Designing a minibinder for a Single Cache domain-containing protein

This site on the target, a Single Cache domain-containing protein, mixes aromatic and aliphatic side chains with loops rich in lysine, aspartate and amides. A binder has to cover the greasy surfaces while leaving the polar groups among them with partners or access to water.

Target sequence: MRRTLLLATGLLLAAHTAIASEYATAKDAEAMVTKAISAIKANKQATYDEITAKDPKWVDRDLYPVVYDLQGKVLAHGQNAKQVGKDLIDMKDPDGKLFVKERVDLAQSKGKFWQDYKFTDPVTKKVLPKQMYCEKLEDTVVCAGIYKR

Starting binder, 72 residues: EKYKDLSPESFKEDEAVLEYAANVFYRRYGSKEILKDFKEFKDKKFKKELREKAKSEEAVLAYLIKELGLNI

Modelled complex:
Amino acid sequence: MRRTLLLATGLLLAAHTAIASEYATAKDAEAMVTKAISAIKANKQATYDEITAKDPKWVDRDLYPVVYDLQGKVLAHGQNAKQVGKDLIDMKDPDGKLFVKERVDLAQSKGKFWQDYKFTDPVTKKVLPKQMYCEKLEDTVVCAGIYKR
Amino acid sequence: EKYKDLSPESFKEDEAVLEYAANVFYRRYGSKEILKDFKEFKDKKFKKELREKAKSEEAVLAYLIKELGLNI
């Protein structure tokens, strides 16, 4: 009975540490991009189609990959297929940062990077800091993003 | 500025709410390509949701980003 109570107390602590976060983390974003790059290398167009179709292996809570060419055109989008084929180079954040242009420029200069910008969070309805993990792959950049909550 | 003199009657016209939402998004985030999307929507539920949110630009933006997958 006393040992069962201690295990129940320990289980409560483990249950706290075992409860998955509602939101993806920076480590999750890096893992998603690494996984996407491996799949794209094996079969580029099939992977783009899976991402855009929201195949469950490409969706993790609020996290999904987006692929751009180096001109800012969307090649795959894990949330909405309608974005595919759009040139987004002229998008700005609420502070006026041309964050798509910056993203493709950083891909060419750094290859692997975290980019900070601001975006409306559809959950809180507030502009929050957001960060995008990106890696260049040939003439593309593969990204996944999280809000800084 | 098509929306500076809005009245209650302007929210009864489905196309007016789309033009309002498009201007809210464009002022904040730009993109001529995304601006074109707003001319294509015929979904009455989408327009109804935008009309209900029209008093708050942040509510409009949050809805657009979620519903149209505009999280870039």

All structures and binding changes here are computed predictions, not laboratory observations. Each variant is made from the running best, initially the starting binder, and compared with it. Target residues are always marked as such; the rest are the binder's.

Does the I34D variant still hold onto the target as well as before?

Result: Yes, about as well, by prediction. Loop residue I34 lies against target L88 and M91, whereas aspartate forms a salt bridge with target K86. The charge pair may offset the lost nonpolar contact. The substitution is not kept.

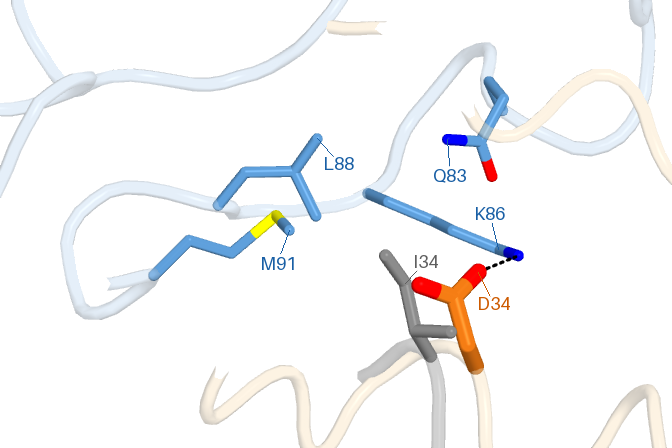
I34D near target Q83, K86, L88 and M91, with the old side chain gray, the new one orange and target residues blue. Dashes in these pictures mark polar contacts in a single prediction; a bond that most other predictions lack is treated as absent in the text.

Is binding to the target preserved in the I65S variant?

Result: No, predicted binding is greatly reduced. In helix 3, I65 covers target F119, T120 and P122. Serine trades that packing for a hydrogen bond to the backbone of target T120, probably poor compensation for uncovering a hydrophobic patch.

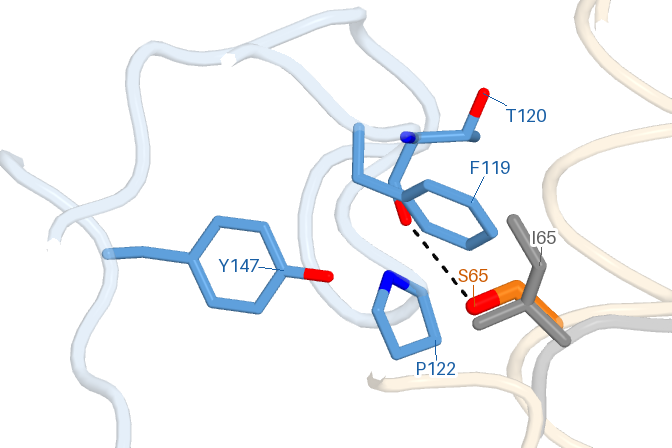
I65S near target F119, T120, P122 and Y147.

Does the variant with F25M and A62L bind less well than the running best?

Result: Yes, it is predicted to bind less well. In helix 1, methionine loses the glancing contact of F25 with target M91. In helix 3, leucine keeps alanine's contact with target K125 but loses target P122. Either substitution could be responsible.

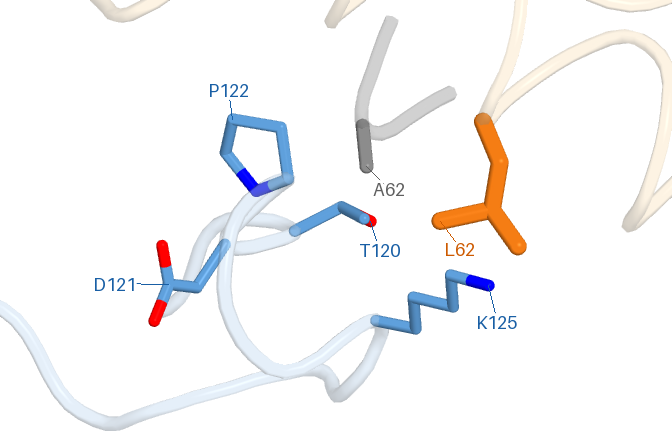
A62L near target T120, D121, P122 and K125.

Plainly, does R28M help or harm binding?

Result: It helps predicted binding, and R28M is carried forward. Both side chains rest on target P94 from helix 1, but uncharged methionine may suit the nonpolar proline ring better. Elsewhere, F25 settles against target M91 and I34 gains contact with target Q83, while D37 loses its salt bridge to target K86.

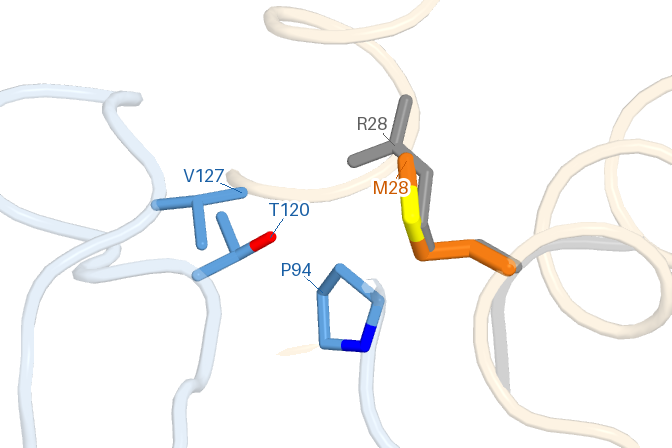
R28M near target P94, T120 and V127.

Can the L6K variant out-bind the running best?

Result: No, it is predicted to fall short. Neither residue at this loop position makes lasting contact with the target. Backbone hydrogen bonds from I34, K36 and D37 to the target disappear as other contacts form, but the cause is unclear.

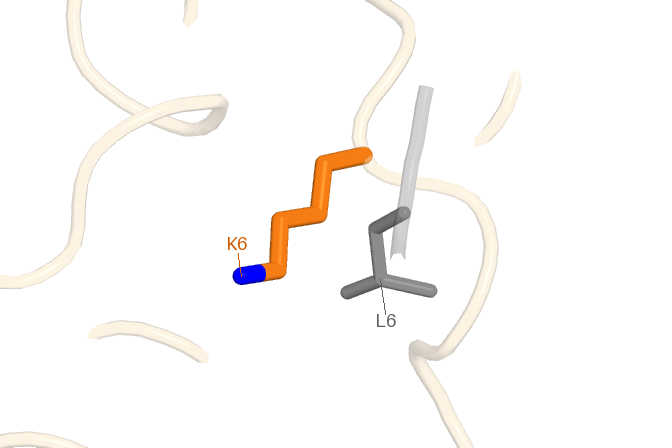
L6K, with no target residue close enough to be drawn.

What does Y29W do to affinity for the target?

Result: It lowers predicted affinity sharply. From helix 1, Y29 nestles among target M91, D93, P94 and F119 and hydrogen-bonds to both the side chain and backbone of target T120. Tryptophan keeps the packing and adds target F99, but loses the bonds to target T120. The tyrosine hydroxyl seems to be worth more than a larger ring.

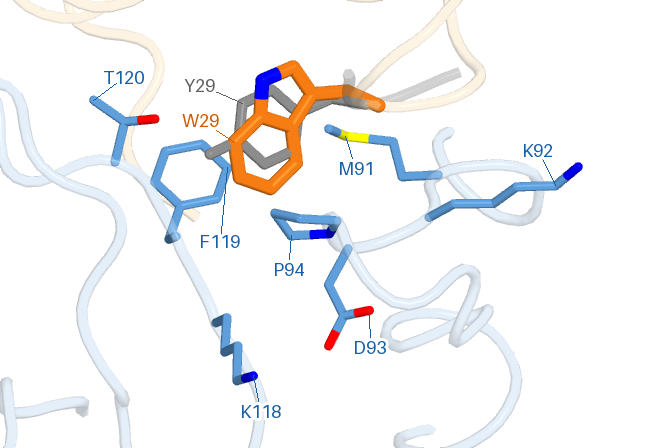
Y29W near target M91, D93, P94, F119 and T120.

Does the variant with R27E and I65V still hold on as well as before?

Result: Yes, and it is predicted to hold even better, so both substitutions are carried forward. In helix 1, R27 has no stable target contact, whereas E27 makes a backbone hydrogen bond with target K92, and its negative charge may suit that lysine. V65 retains the packing against target F119, T120 and P122. Neither substitution can be credited alone.

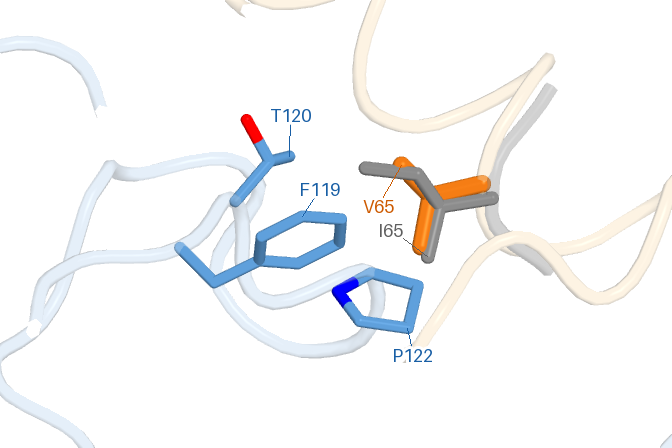
I65V near target F119, T120 and P122.

Is binding preserved in the variant with F25W and S31N?

Result: Yes, predicted binding is essentially preserved. In the loop, N31 keeps serine's contact with target M91 and adds hydrogen bonds to target D90 and the backbone of target D87. W25 only grazes target M91 and F119, where F25 sits firmly against the methionine. The added bonds bring no evident net gain, and neither substitution is kept.

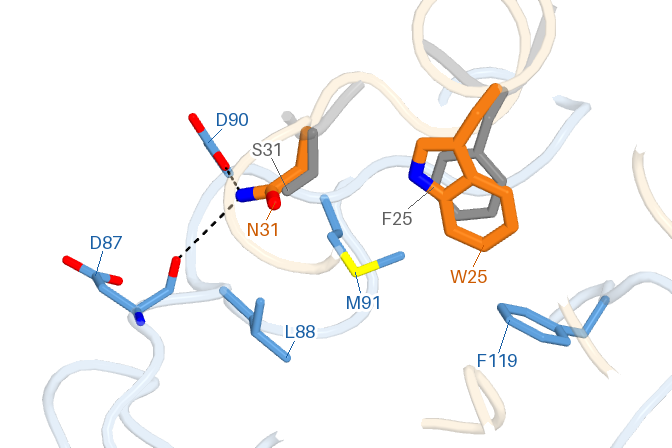
S31N and F25W near target D87, L88, D90, M91 and F119.

Does the variant with F25W and I72F bind less well than the running best?

Result: Yes, its modelled binding is weaker. The terminal I72 fits among target Y68, L88, M91 and F99. Phenylalanine loses target Y68 and spreads toward target H77, Q83 and F119, while W25 again makes only light contact. S31, E33 and I34 each lose some packing, perhaps because the added bulk displaces their loop.

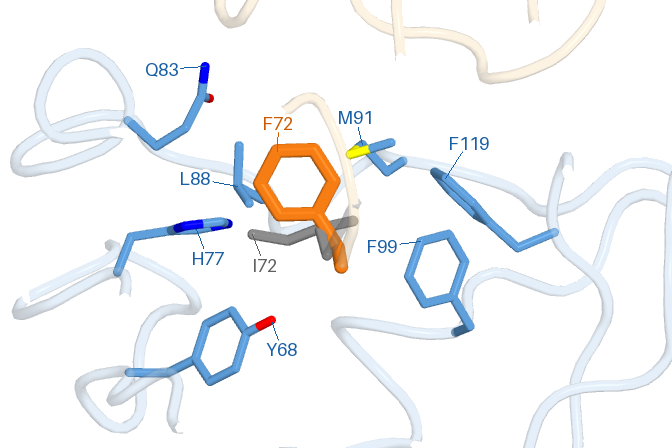
I72F near target Y68, H77, L88, M91 and F99.

Do F25W and L64I together help or harm binding?

Result: They harm predicted binding severely. W25 loosens the contact with target M91, and position 64 in helix 3 has no steady hold on the target with either side chain. The contacts do not explain so large a drop, though a β-branched isoleucine might disturb the binder's own packing.

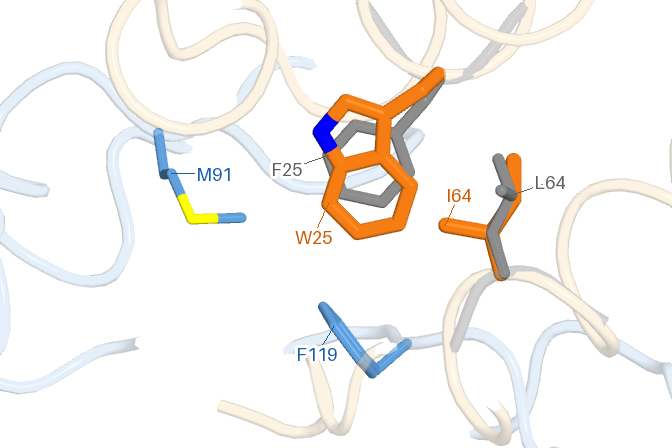
F25W and L64I with target M91 and F119.

Can the M28Y variant out-bind the running best?

Result: No, the prediction is a tie, and M28 stays. Tyrosine keeps the contact with target P94 and also reaches target V127. Covering the proline with an uncharged side chain may be most of what this position offers.

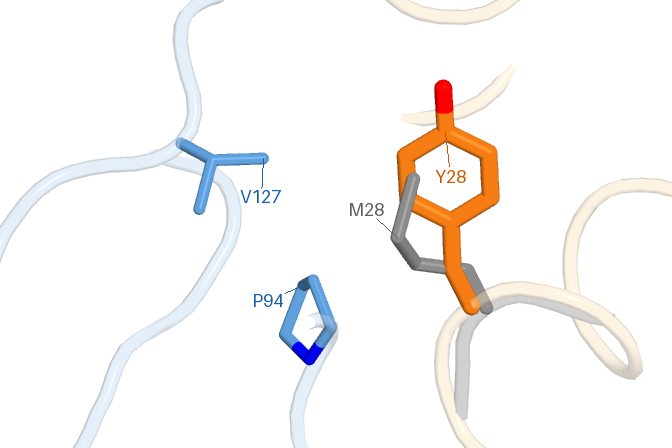
M28Y near target P94 and V127.

What do Y29H and K36R do to affinity?

Result: They lower expected affinity a great deal. Histidine gains a hydrogen bond to the backbone of target K92 but loses the bonds to target T120 and the contact with target D93. In the loop, R36 leans on target K86 in place of a backbone hydrogen bond. The missing hydroxyl is a plausible cause, although K36R may contribute.

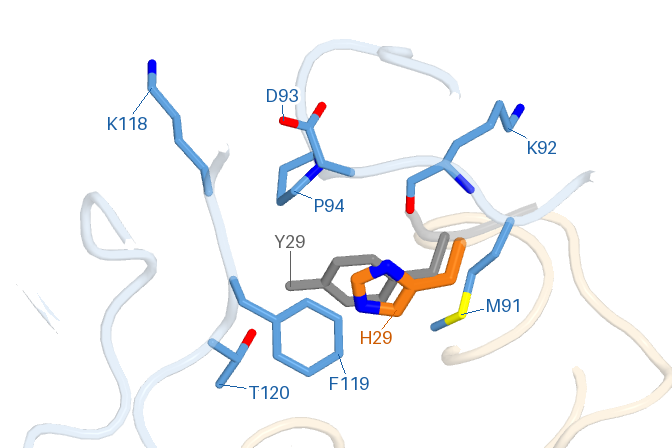
Y29H near target K92, D93, P94, F119 and T120.

Does the variant with Y29F and L68I still hold on as well as before?

Result: No, it is predicted to hold far less well. Phenylalanine still meets target M91, P94 and F119, but has no hydroxyl to offer target T120. In helix 3, I68 keeps the backbone hydrogen bond to target N80. Suspicion again falls on the hydroxyl, without clearing L68I.

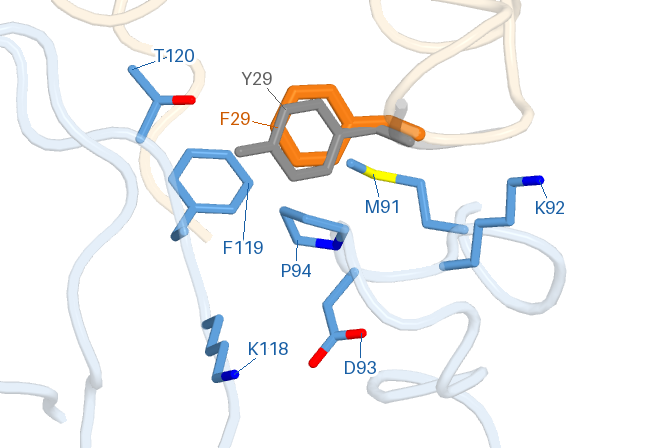
Y29F near target M91, P94, F119 and T120.

Is binding preserved in the variant with L68Q and G69K?

Result: No, computed binding is much reduced. Q68 keeps the backbone bond to target N80. Loop residue G69 only brushes the target, whereas lysine lies against target Q79 and N80 and adds a backbone bond to the latter. Glycine may allow a turn that lysine strains, or the loss of leucine may matter.

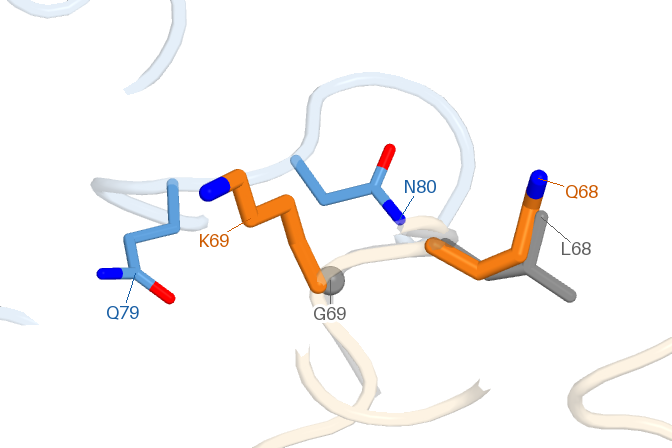
G69K and L68Q near target Q79 and N80.

Does the L68F variant bind less well than the running best?

Result: Yes, less well in the prediction. F68 keeps the backbone bond to target N80 and adds one to target Q83. However, D37 and F38 lose contact with target K82, and K36 loses its backbone bond to target K86. The ring may act indirectly by shifting that binder loop.

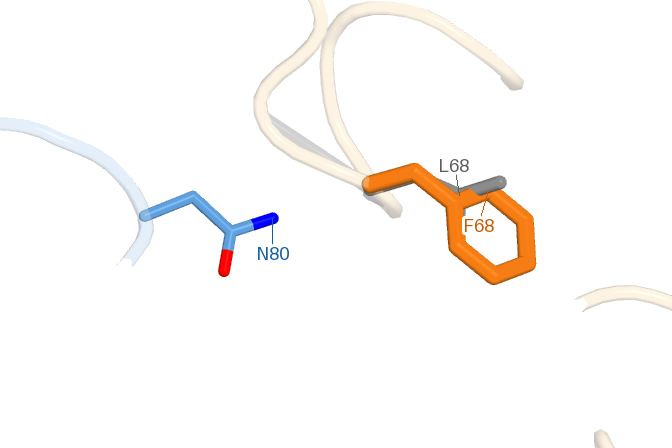
L68F near target N80.

Does A62W help or harm binding?

Result: Neither, really, as predicted binding is about level, and A62 stays. Tryptophan keeps the contact with target K125, rests on target P122 and hydrogen-bonds to that proline's backbone. V65 loses its own contact with target P122, so one contact may simply replace another.

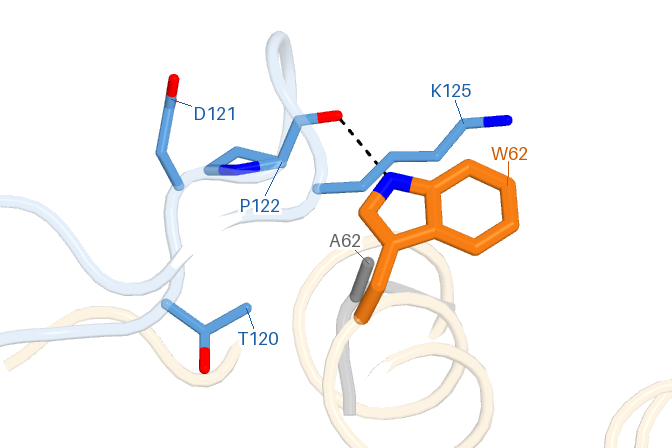
A62W near target T120, D121, P122 and K125.

Can the F25W variant out-bind the running best?

Result: No, it ties in predicted binding, and F25 stays. Tryptophan exchanges packing against target M91 for a light touch on target M91 and F119. Since this is tolerated alone, the earlier losses with I72F and L64I probably arise from those substitutions or from their combination with W25.

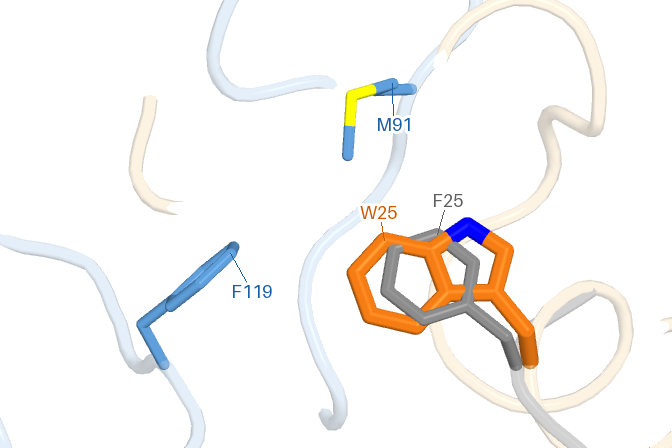
F25W near target M91 and F119.

What do L68A and I72G do to affinity?

Result: They lower predicted affinity steeply. A68 retains the backbone bond to target N80. G72 makes backbone bonds to target Y68 and R103 in place of target Y117, but has no side chain to set among target Y68, L88, M91 and F99. Emptying that hydrophobic pocket is a likely cost, though L68A may share the blame.

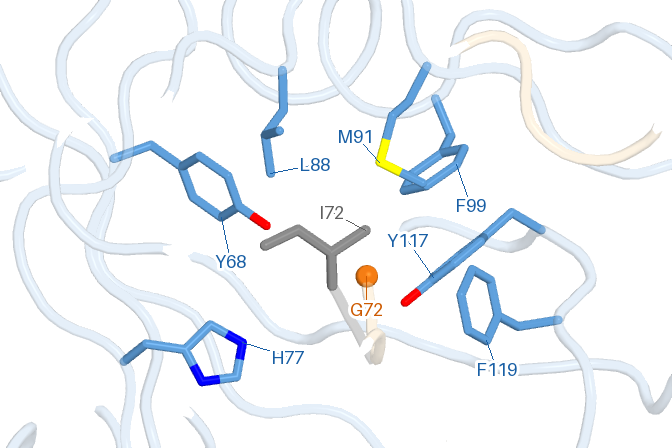
I72G near target Y68, L88, M91, F99 and Y117.

Does the L70A variant still hold onto the target as well as before?

Result: No, it is predicted to hold far less well. Loop residue L70 only skims target Q79, Q83 and F119. The variant cannot be placed reliably on the target, so its contacts are unknown. Leucine may help to brace the binder's tail.

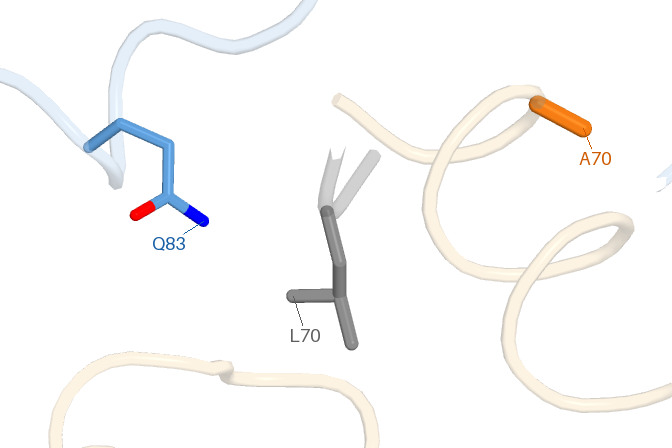
L70A near target Q83, with the variant overlaid on the earlier design's pose.

The best design overall carries R27E, R28M and I65V. It is predicted to bind far better than the starting binder, and its interface is modelled with confidence.

Final sequence: EKYKDLSPESFKEDEAVLEYAANVFYEMYGSKEILKDFKEFKDKKFKKELREKAKSEEAVLAYLVKELGLNI

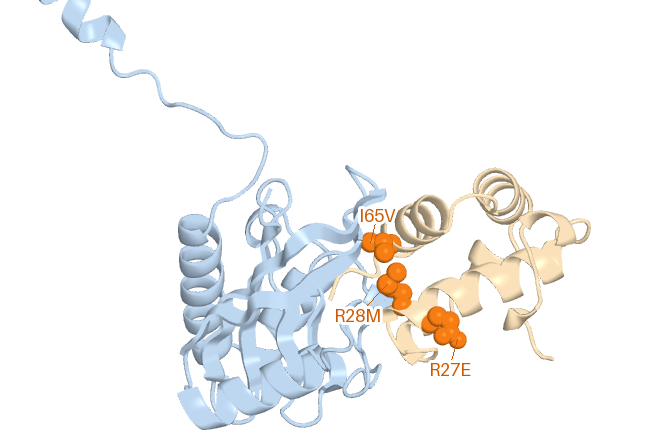
The whole final complex, with the target pale blue, the binder pale orange and the side chains that differ from the start as orange spheres.

What does this target want from a binder? The predictions favor tyrosine at 29, with its ring against target M91, P94 and F119 and its hydroxyl bonded to target T120. They favor an uncharged methionine or tyrosine at 28 over target P94, a branched nonpolar valine or isoleucine at 65 against target F119, T120 and P122, and isoleucine at 72 in the pocket lined by target Y68, L88, M91 and F99. Glutamate at 27 is favored together with V65, and N71 supplies hydrogen bonds to target K130 and Y147.

The predictions disfavor other rings at 29, serine at 65, and variants with glycine or phenylalanine at 72, while tryptophan at 25 or 62 earns nothing. They also favor leaving L6, L64, L68, G69 and L70 in place, possibly because these residues shape the binder despite having little side-chain contact with the target.